# Reading a minibinder's interface with a MarR family protein, edit by edit

A histidine sits at one edge of this binding site, offering a ring to lean against and polar atoms for hydrogen bonds. Beside it lies a stretch of leucine-rich helical surface, bordered by arginines. The target is a MarR family protein from Amnibacterium, and the binder is a 73-residue helical minibinder.

Target sequence: MAGELTSGEASTWRLIQRLSDLATGVVEHQIRSAADLSAAEFDVLRCLVEAPERQLRQNELAALLGWDKSRLSHQLTRMQHRELIDRQKSGRVHAVAVTRMGRQKFELADNAHVAAVRSLLLEHLSDAEREALERTAAETAAPAAAQPAPAAQPSPARILRARIS

Starting binder: MSRLDRLLAAAMRELDRAERAAPPDSPEAIWIQIKKRIVEAFQNNPLWHAALGRQSPEEQEEFVDLLLSGIRQ

The two are predicted to dock like this:
Amino acid sequence: MAGELTSGEASTWRLIQRLSDLATGVVEHQIRSAADLSAAEFDVLRCLVEAPERQLRQNELAALLGWDKSRLSHQLTRMQHRELIDRQKSGRVHAVAVTRMGRQKFELADNAHVAAVRSLLLEHLSDAEREALERTAAETAAPAAAQPAPAAQPSPARILRARIS
Amino acid sequence: MSRLDRLLAAAMRELDRAERAAPPDSPEAIWIQIKKRIVEAFQNNPLWHAALGRQSPEEQEEFVDLLLSGIRQ
């Protein structure tokens, strides 16, 4: 009994999880509408755009995404067909690079991503609340207790967490 | 008025009642105010509203049940 969540605590946790799922769905919907990219395509392109020389070895890309080799290989084949990426072989090494079209679509998607996040989180906060959240995010805030929690954006109001699954 | 709009309006009415019954400035009152802001976001923000609207009626009702958990008698 002492080790169980109360009914109120459990429902609050489920509410937070549900809000995170809905926010993720909004972002994915806006990215597809703006750039005709899936979430998987966006993640691949983001890794490549952020990489030095805008390319990565295929093994490195799989590691960054947390995908097995087969999943990544199939995804890259589809993205190559869509002209979003190119593959190059050098001996036994496979490099993946973003194309010009891939960069252009990523820019559209990233702009939509930023706009969606701002609309979901910031548009309905008071100026004081927004400023408090921004200070807390800069300090690597976590909700709660005495222990700094990892990676929570809003400290006083814990509404969304994009990585909860 | 859509079914979702009626559901959200009913949720807000229940949260209003709970807020009036809660001790002022208590943690309970603060949590109710946070929940009211969440409902307002779904009522007024087109992206939040559409996201919930794409879910099934059962999922929409479950969401409202979570908002009202602990304040219904």
């Amino acid at each position: 009994m002492a080790g169980e969540l109360t009914s109120g605590e459990a429902s609050t946790w489920r509410l937070i999880q549900r809000l995170s799922d809905l926010a993720t769905g909004v972002v994915e919907h806006q990215i597809r509408s703006a750039a005709d990219l899936s979430a998987a395509e966006f993640d691949v392109l983001r890794c490549l755009v952020e990489a030095p020389e805008r390319q990565l070895r295929q093994n490195e890309l799989a590691a960054l995404l947390g995908w097995d080799k087969s999943r990544l290989s199939h995804q890259l084949t589809r993205m190559q067909h869509r002209e979003l990426i190119d593959r190059q072989k050098s001996g036994r090494v496979h490099a993946v690079a973003v194309t010009r079209m891939g960069r252009q679509k990523f820019e559209l998607a990233d702009n939509a991503h930023v706009a969606a996040v701002r609309s979901l989180l910031l548009e309905h906060l008071s100026d004081a609340e927004r400023e408090a959240l921004e200070r807390t995010a800069a300090e690597t805030a976590a909700p709660a207790a005495a222990q700094p929690a990892p990676a929570a954006q809003p400290s006083p109001a814990r509404i969304l967490r994009a990585r909860i699954s | 008025m859509s079914r979702l709009d009626r559901l959200l309006a009913a949720a807000m009415r229940e949260l209003d009642r709970a807020e009036r019954a809660a001790p002022p400035d208590s943690p309970e009152a603060i949590w109710i105010q946070i929940k009211k802001r969440i409902v307002e976001a779904f009522q007024n923000n087109p992206l939040w509203h559409a996201a919930l609207g794409r879910q099934s009626p059962e999922e929409q009702e479950e969401f409202v049940d979570l908002l009202l958990s602990g304040i219904r008698q």

Every structure and binding effect here is a computational prediction, with no experimental measurement behind it.

The histidine is the target's H124, which the starting binder approaches with R37 and N45. Binder residues I38, F42, W48 and F63 cover the target's L19 and L22 between them, while the binder's L66 and L67 meet target L15. A script chooses the edits, and each trial is built on, and compared with, the best design so far.

## Trial 1: R37E, L52K and R54M

Binder R37 forms a salt bridge with target E129 and a hydrogen bond to the backbone of H124. L52 grazes target R18 and L22, and R54 rests against target H29.

Predicted affinity decreases sharply, and the variant has no reliably modelled binding position. The charge reversal at 37 is a plausible culprit, since it would put one acid beside another, though the other edits may contribute.

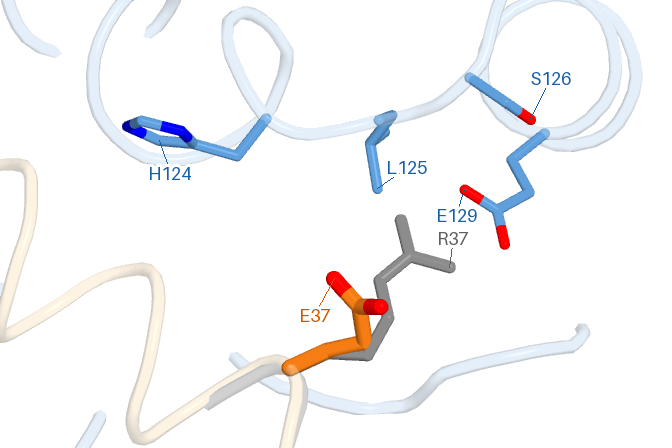
R37E near target H124 and E129, with the variant overlaid on the earlier pose, the old side chain gray, the new one orange and target residues blue. In every panel, a dashed line is a polar contact in that particular model; the description keeps to bonds found in a majority of the models.

## Trial 2: R37H, N45R and R54N

The binder's R37 and R54 change again, along with loop residue N45, which hydrogen-bonds to target S119 and H124.

The variant underperforms in silico. The binder settles differently: H37 only leans on target H124, R45 pairs with target E123, and N54 loses touch with the target. The new salt bridge apparently cannot make up for the lost polar network.

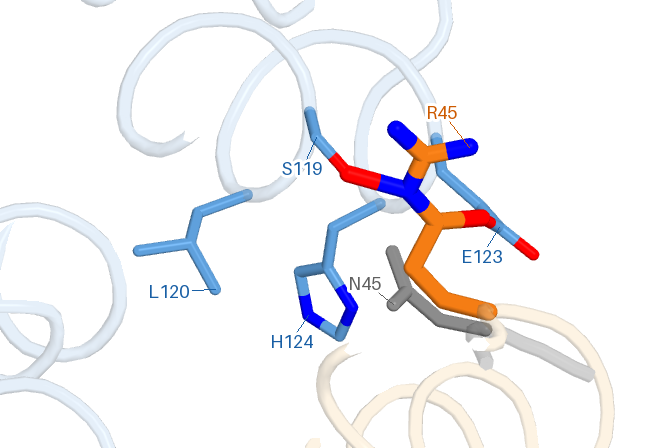
N45R with target S119, L120, E123 and H124.

## Trial 3: A10E and F63V

Binder A10, in the first helix, has no lasting contact with the target. F63, in the fourth, lies across target L15, R18, L19 and L22.

This pair is superior by the score and becomes the best design so far. E10 stays clear of the target, V63 touches only R18, and the binder's Q55 and E59 lose their hydrogen bonds to that arginine. The contacts do not explain the gain. Perhaps a smaller side chain lets the helices seat more comfortably, but neither edit is tested alone.

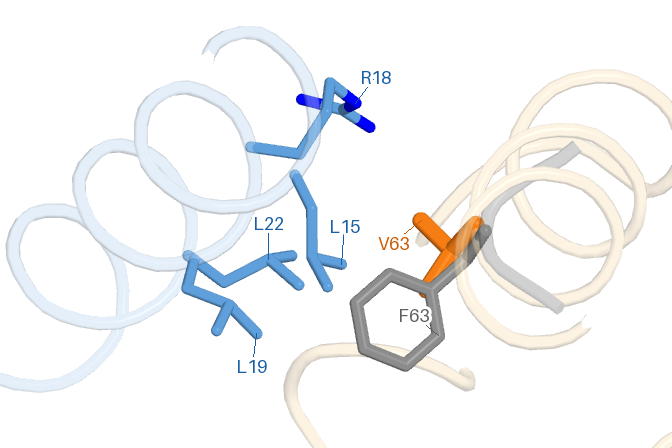
F63V with target L15, R18, L19 and L22.

## Trial 4: W31S and E61T

Binder W31, in the second helix, touches target T12, while E61 has no regular partner on the target.

Predicted affinity is essentially unchanged, and the edits are not kept. Neither new residue makes a lasting contact. Giving up so large a ring at no evident cost suggests that the T12 contact is peripheral.

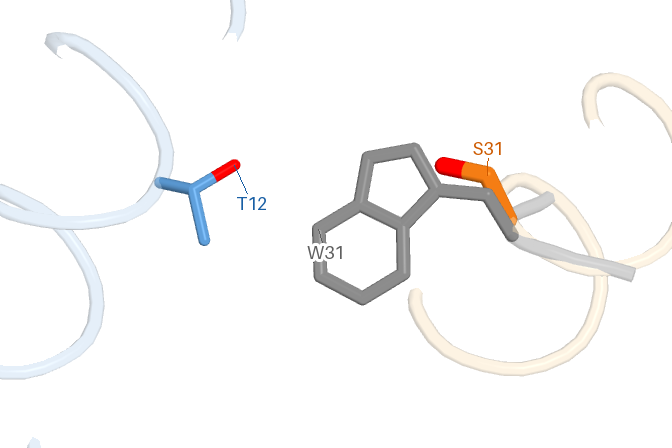
W31S beside target T12.

## Trial 5: N45S and L66K

In the best design so far, binder N45 hydrogen-bonds to target S119, E123 and H124. L66 lies against target R14 and L15.

The result is far inferior by the score, with no dependable picture of the complex. Serine may be too short to reach asparagine's partners, and lysine would bring positive charge to an arginine and a leucine. Either could be responsible.

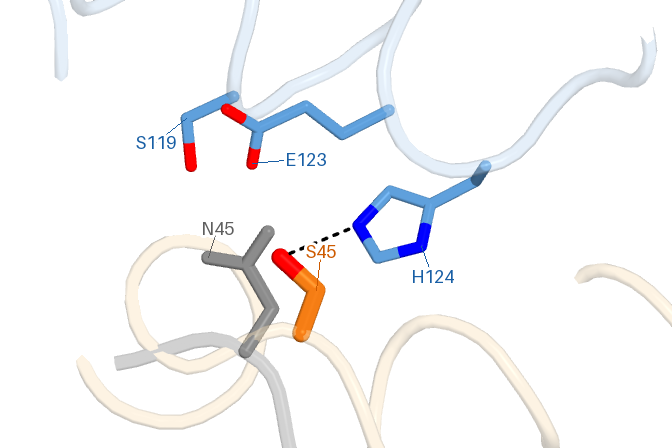
N45S with target S119, E123 and H124.

## Trial 6: R54K and E62W

Binder R54 leans on target H29 from the third helix, and E62 forms a salt bridge with target R18 from the fourth.

The variant underperforms badly in silico. The binder moves, K54 only brushes H29, W62 finds no stable partner, and binder L47 loses contact with target Q30. Removing the counter-charge for R18 is a likely cost, although lysine also lacks the flat end that arginine can lay against a ring.

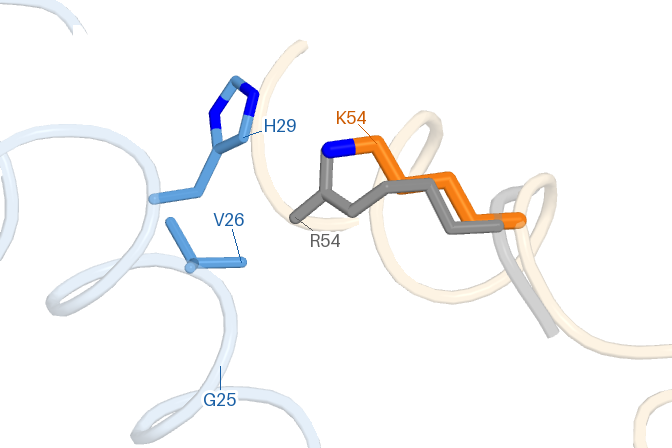
R54K with target G25, V26 and H29.

## Trial 7: I38R and L52S

Binder I38 sits against target L19 in the hydrophobic middle of the site. L52 makes only glancing contact with target L22.

Predicted affinity decreases steeply, and the binder cannot be placed with confidence. Arginine at 38 would push a charge into a greasy patch, while serine at 52 might weaken the binder's own packing.

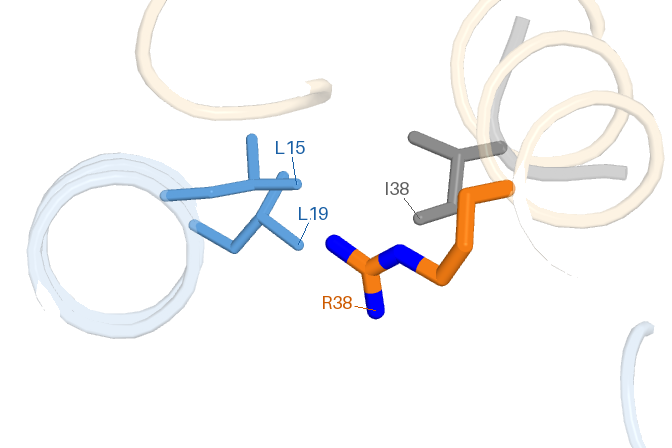
I38R near target L15 and L19, with the variant overlaid on the earlier pose.

## Trial 8: E59R and L67I

Binder E59 now only skims target R18, and L67 rests on target L15.

The score is about level, so the best design so far stays. I67 keeps the L15 contact, as might be expected of a similar hydrophobic residue. R59 brings a like charge near R18 with no apparent net penalty, which suggests that 59 is a loosely constrained position.

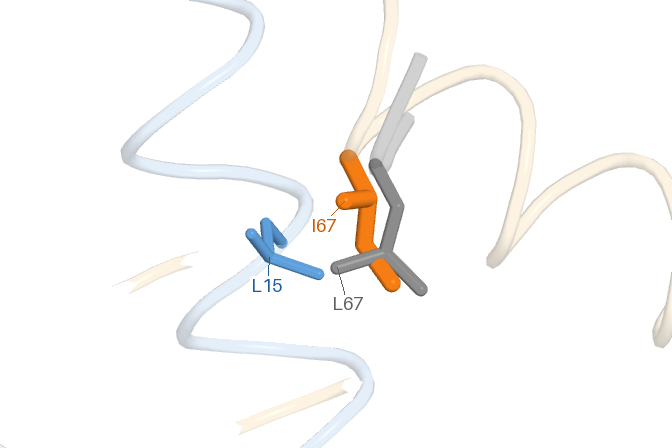
L67I beside target L15.

## Trial 9: A51Y and L66Q

Binder A51 lightly touches target L22 and V26, while L66 covers target R14 and L15.

This variant is inferior by a wide margin in the score, and its placement is uncertain. Tyrosine may be too bulky for the gap between helices, and glutamine would give L15 a polar neighbor in place of a hydrophobic one.

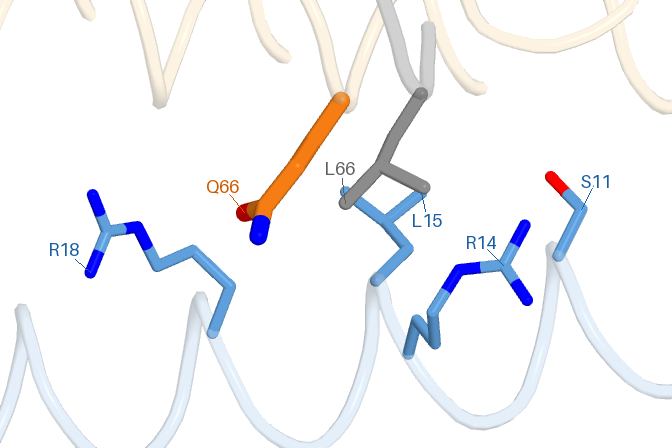
L66Q with target S11, R14, L15 and R18.

## Trial 10: I38E and A41E

Both edits put acids on the binder's second helix, where I38 contacts target L19 and A41 just reaches target H124.

Predicted affinity decreases. The binder is displaced, with E38 grazing I159 and E41 meeting P156, near the target's C-terminus. Binder R37 and N45 lose their hydrogen bonds to the target's H124 backbone and S119, respectively. The original surface probably accommodates these charges poorly.

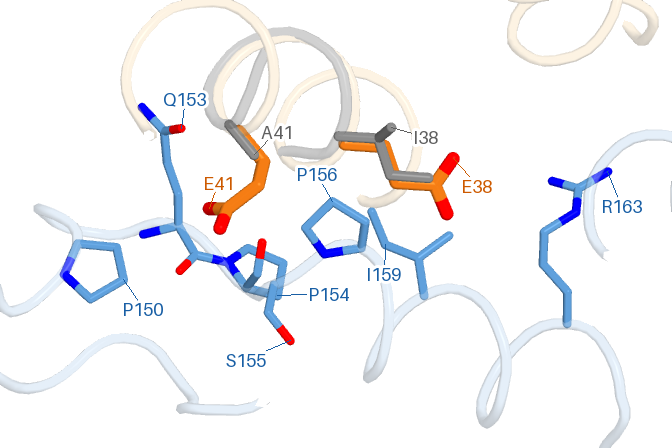
A41E and I38E near target P156 and I159, with the old binder overlaid on the new pose.

## Trial 11: L47Q, A51R and E62V

Binder L47 nestles among target V26, Q30 and A116. A51 skims target L22 and V26, and E62 pairs with target R18.

In silico, the variant underperforms heavily, and no trustworthy pose emerges. The edits make a hydrophobic contact polar, crowd a small position and remove a salt bridge, so the blame cannot be assigned to any one.

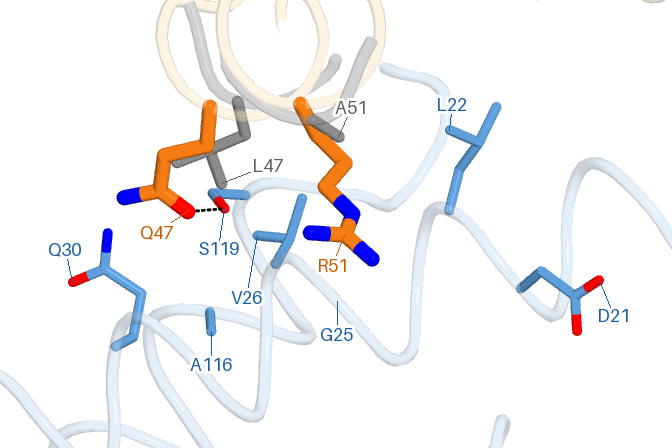
L47Q and A51R with target residues including L22, V26, Q30 and A116.

## Trial 12: A41F, E62D and L67F

Binder A41 sits at the fringe of target H124, E62 bridges to target R18, and L67 meets target L15.

A large decrease in predicted affinity follows, and the modelled arrangement is unreliable. The phenylalanines may need more room than is available. Aspartate keeps the charge at 62 but may fall short of R18.

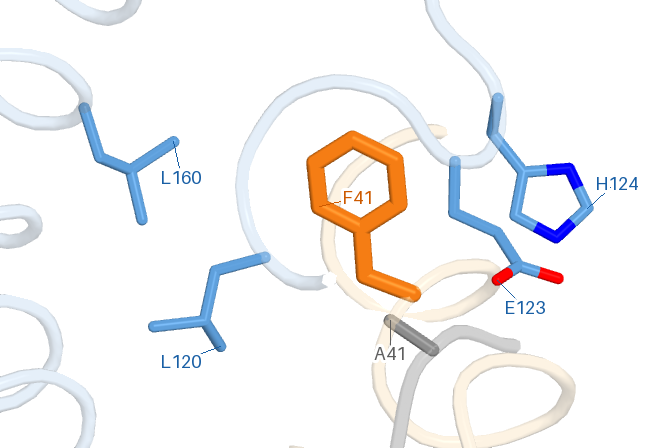
A41F with target L120, E123, H124 and L160.

## Trial 13: N45H and L47M

Binder N45 makes its hydrogen bonds to target S119, E123 and H124, while nearby L47 contacts target V26, Q30 and A116.

By the score, the variant is far inferior. Yet M47 retains leucine's partners and adds target S119, and binder Q55 regains its hydrogen bond to target R18. H45 still bonds to S119 and E123, but only leans against H124. That missing hydrogen bond may matter, though the contacts hardly explain so large a drop.

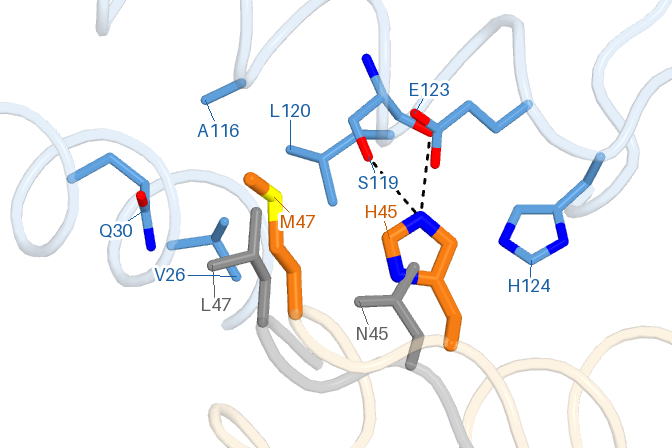
L47M and N45H with target residues including V26, Q30, S119 and H124.

## Trial 14: A51M, E62D and L67M

Methionines replace binder A51, next to target L22 and V26, and L67, on target L15. E62, the partner of target R18, is shortened again.

Predicted affinity decreases greatly, and the binder finds no convincing position. The E62D edit shared with trial 12 raises suspicion about reach. However, every enlargement of A51 has also come with a large loss, so crowding is equally plausible.

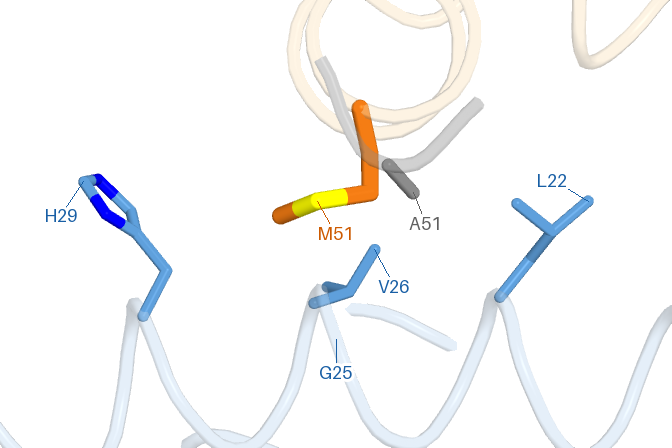
A51M with target L22, G25, V26 and H29.

## Trial 15: N45K and E59T

Binder N45 is hydrogen-bonded into the target's S119, E123 and H124 cluster, whereas E59 has only a faint contact with target R18.

The pair underperforms in silico. K45 merely brushes E123 and H124, and T59 drops out of the interface, although binder A41 moves closer against H124. Lysine's long, flexible chain seems a poor substitute for a compact hydrogen-bonding group.

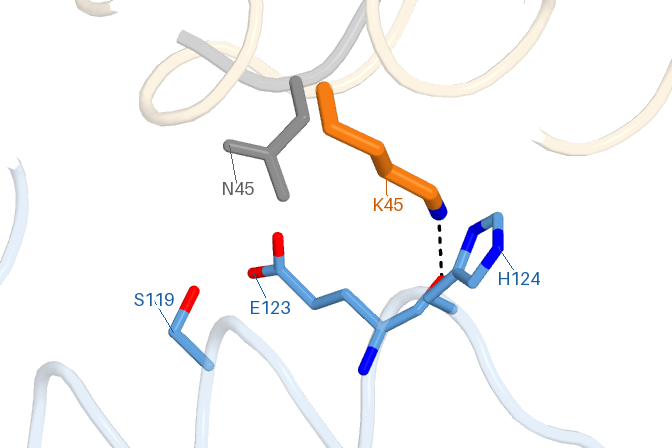
N45K with target S119, E123 and H124.

## Trial 16: N45D, A51G and I71V

Binder N45, bonded to target S119, E123 and H124, changes together with A51, which grazes target L22 and V26. I71, near the binder's end, has no consistent target contact.

Predicted affinity increases, making this the best design so far. D45 gives up the bonds to E123 and the S119 backbone but still hydrogen-bonds to the S119 side chain and H124. G51 keeps its light contacts, and V71 remains off the interface.

Aspartate has asparagine's shape and is a strong hydrogen-bond acceptor, which may suit the serine and histidine. Glycine may allow the helices to approach more closely. The credit belongs to the three edits together.

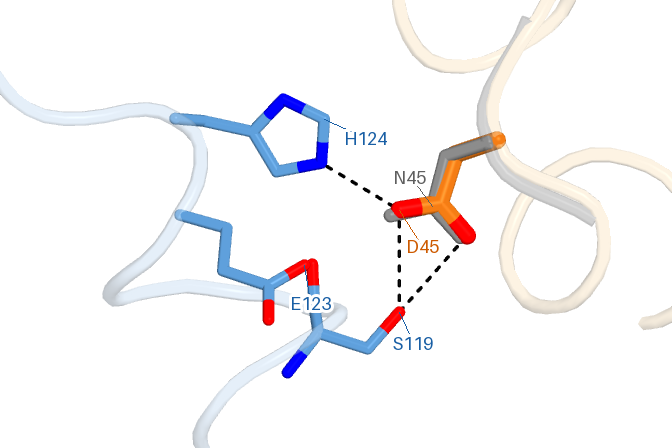
N45D with target S119, E123 and H124.

## Trial 17: R37S, D45E and E59M

Binder R37 holds target E129 and the H124 backbone, D45 bonds to target S119 and H124, and E59 skims target R18.

The variant is much inferior by the score. The binder repositions, with S37 only grazing H124 and E45 keeping its hydrogen bond to S119 but not to H124. New contacts from binder M59 to target R18 and binder I34 to target E129 do not compensate. Losing the polar grip around the histidine is the likely cause.

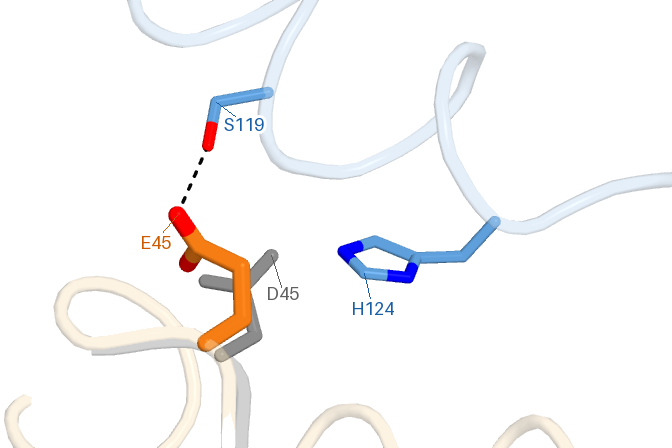
D45E with target S119 and H124.

## Trial 18: L47H, E59M and L66Y

Binder L47 now contacts target V26, Q30, A116 and S119. E59 lies at the edge of target R18, and L66 covers target R14 and L15.

The variant underperforms severely in silico, leaving its binding position unresolved. Both leucines give way to rigid rings with polar groups, which may fit these surfaces poorly.

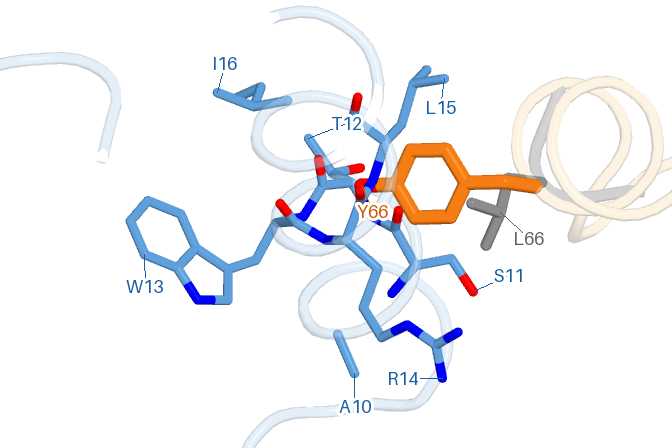
L66Y near target S11, R14 and L15, with the variant overlaid on the earlier pose.

## What this target wants from a binder

The overall best design comes from trial 16 and carries A10E, F63V, N45D, A51G and I71V. It is far superior to the start by the score, and its interface is predicted with confidence.

Final binder: MSRLDRLLAEAMRELDRAERAAPPDSPEAIWIQIKKRIVEAFQNDPLWHAGLGRQSPEEQEEVVDLLLSGVRQ

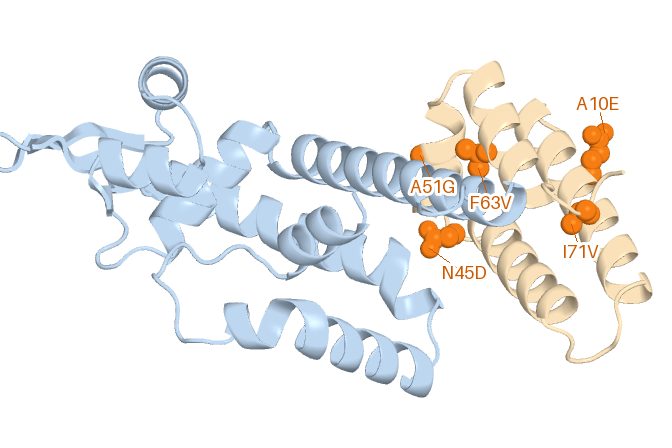
The final complex, with the target pale blue, the binder pale orange and side chains that differ from the start as orange spheres.

The predictions favor a hydrophobic center. Binder I38, F42 and W48 cover target L19 and L22, with W48 also reaching L120 and H124, although F42 and W48 are never varied. Leucines at binder positions 47 and 66 flank that center, and position 67 tolerates isoleucine against target L15.

Around the center, the predictions favor polar groups of the right length. These are arginine at 37 for target E129 and the H124 backbone, aspartate or asparagine at 45 for target S119 and H124, and glutamate at 62 for target R18. Arginine at 54, against target H29, also looks worth keeping. Position 51 appears to need a small residue, and valine is enough at 63, while 31, 59 and 61 seem more forgiving.

The changes to avoid are charges at 38, bulk at 41 or 51, polar replacements for the interface leucines, and substitutions that break the hydrogen bonds to target H124. Because the edits come in groups, each of these preferences is an inference from the computed pattern.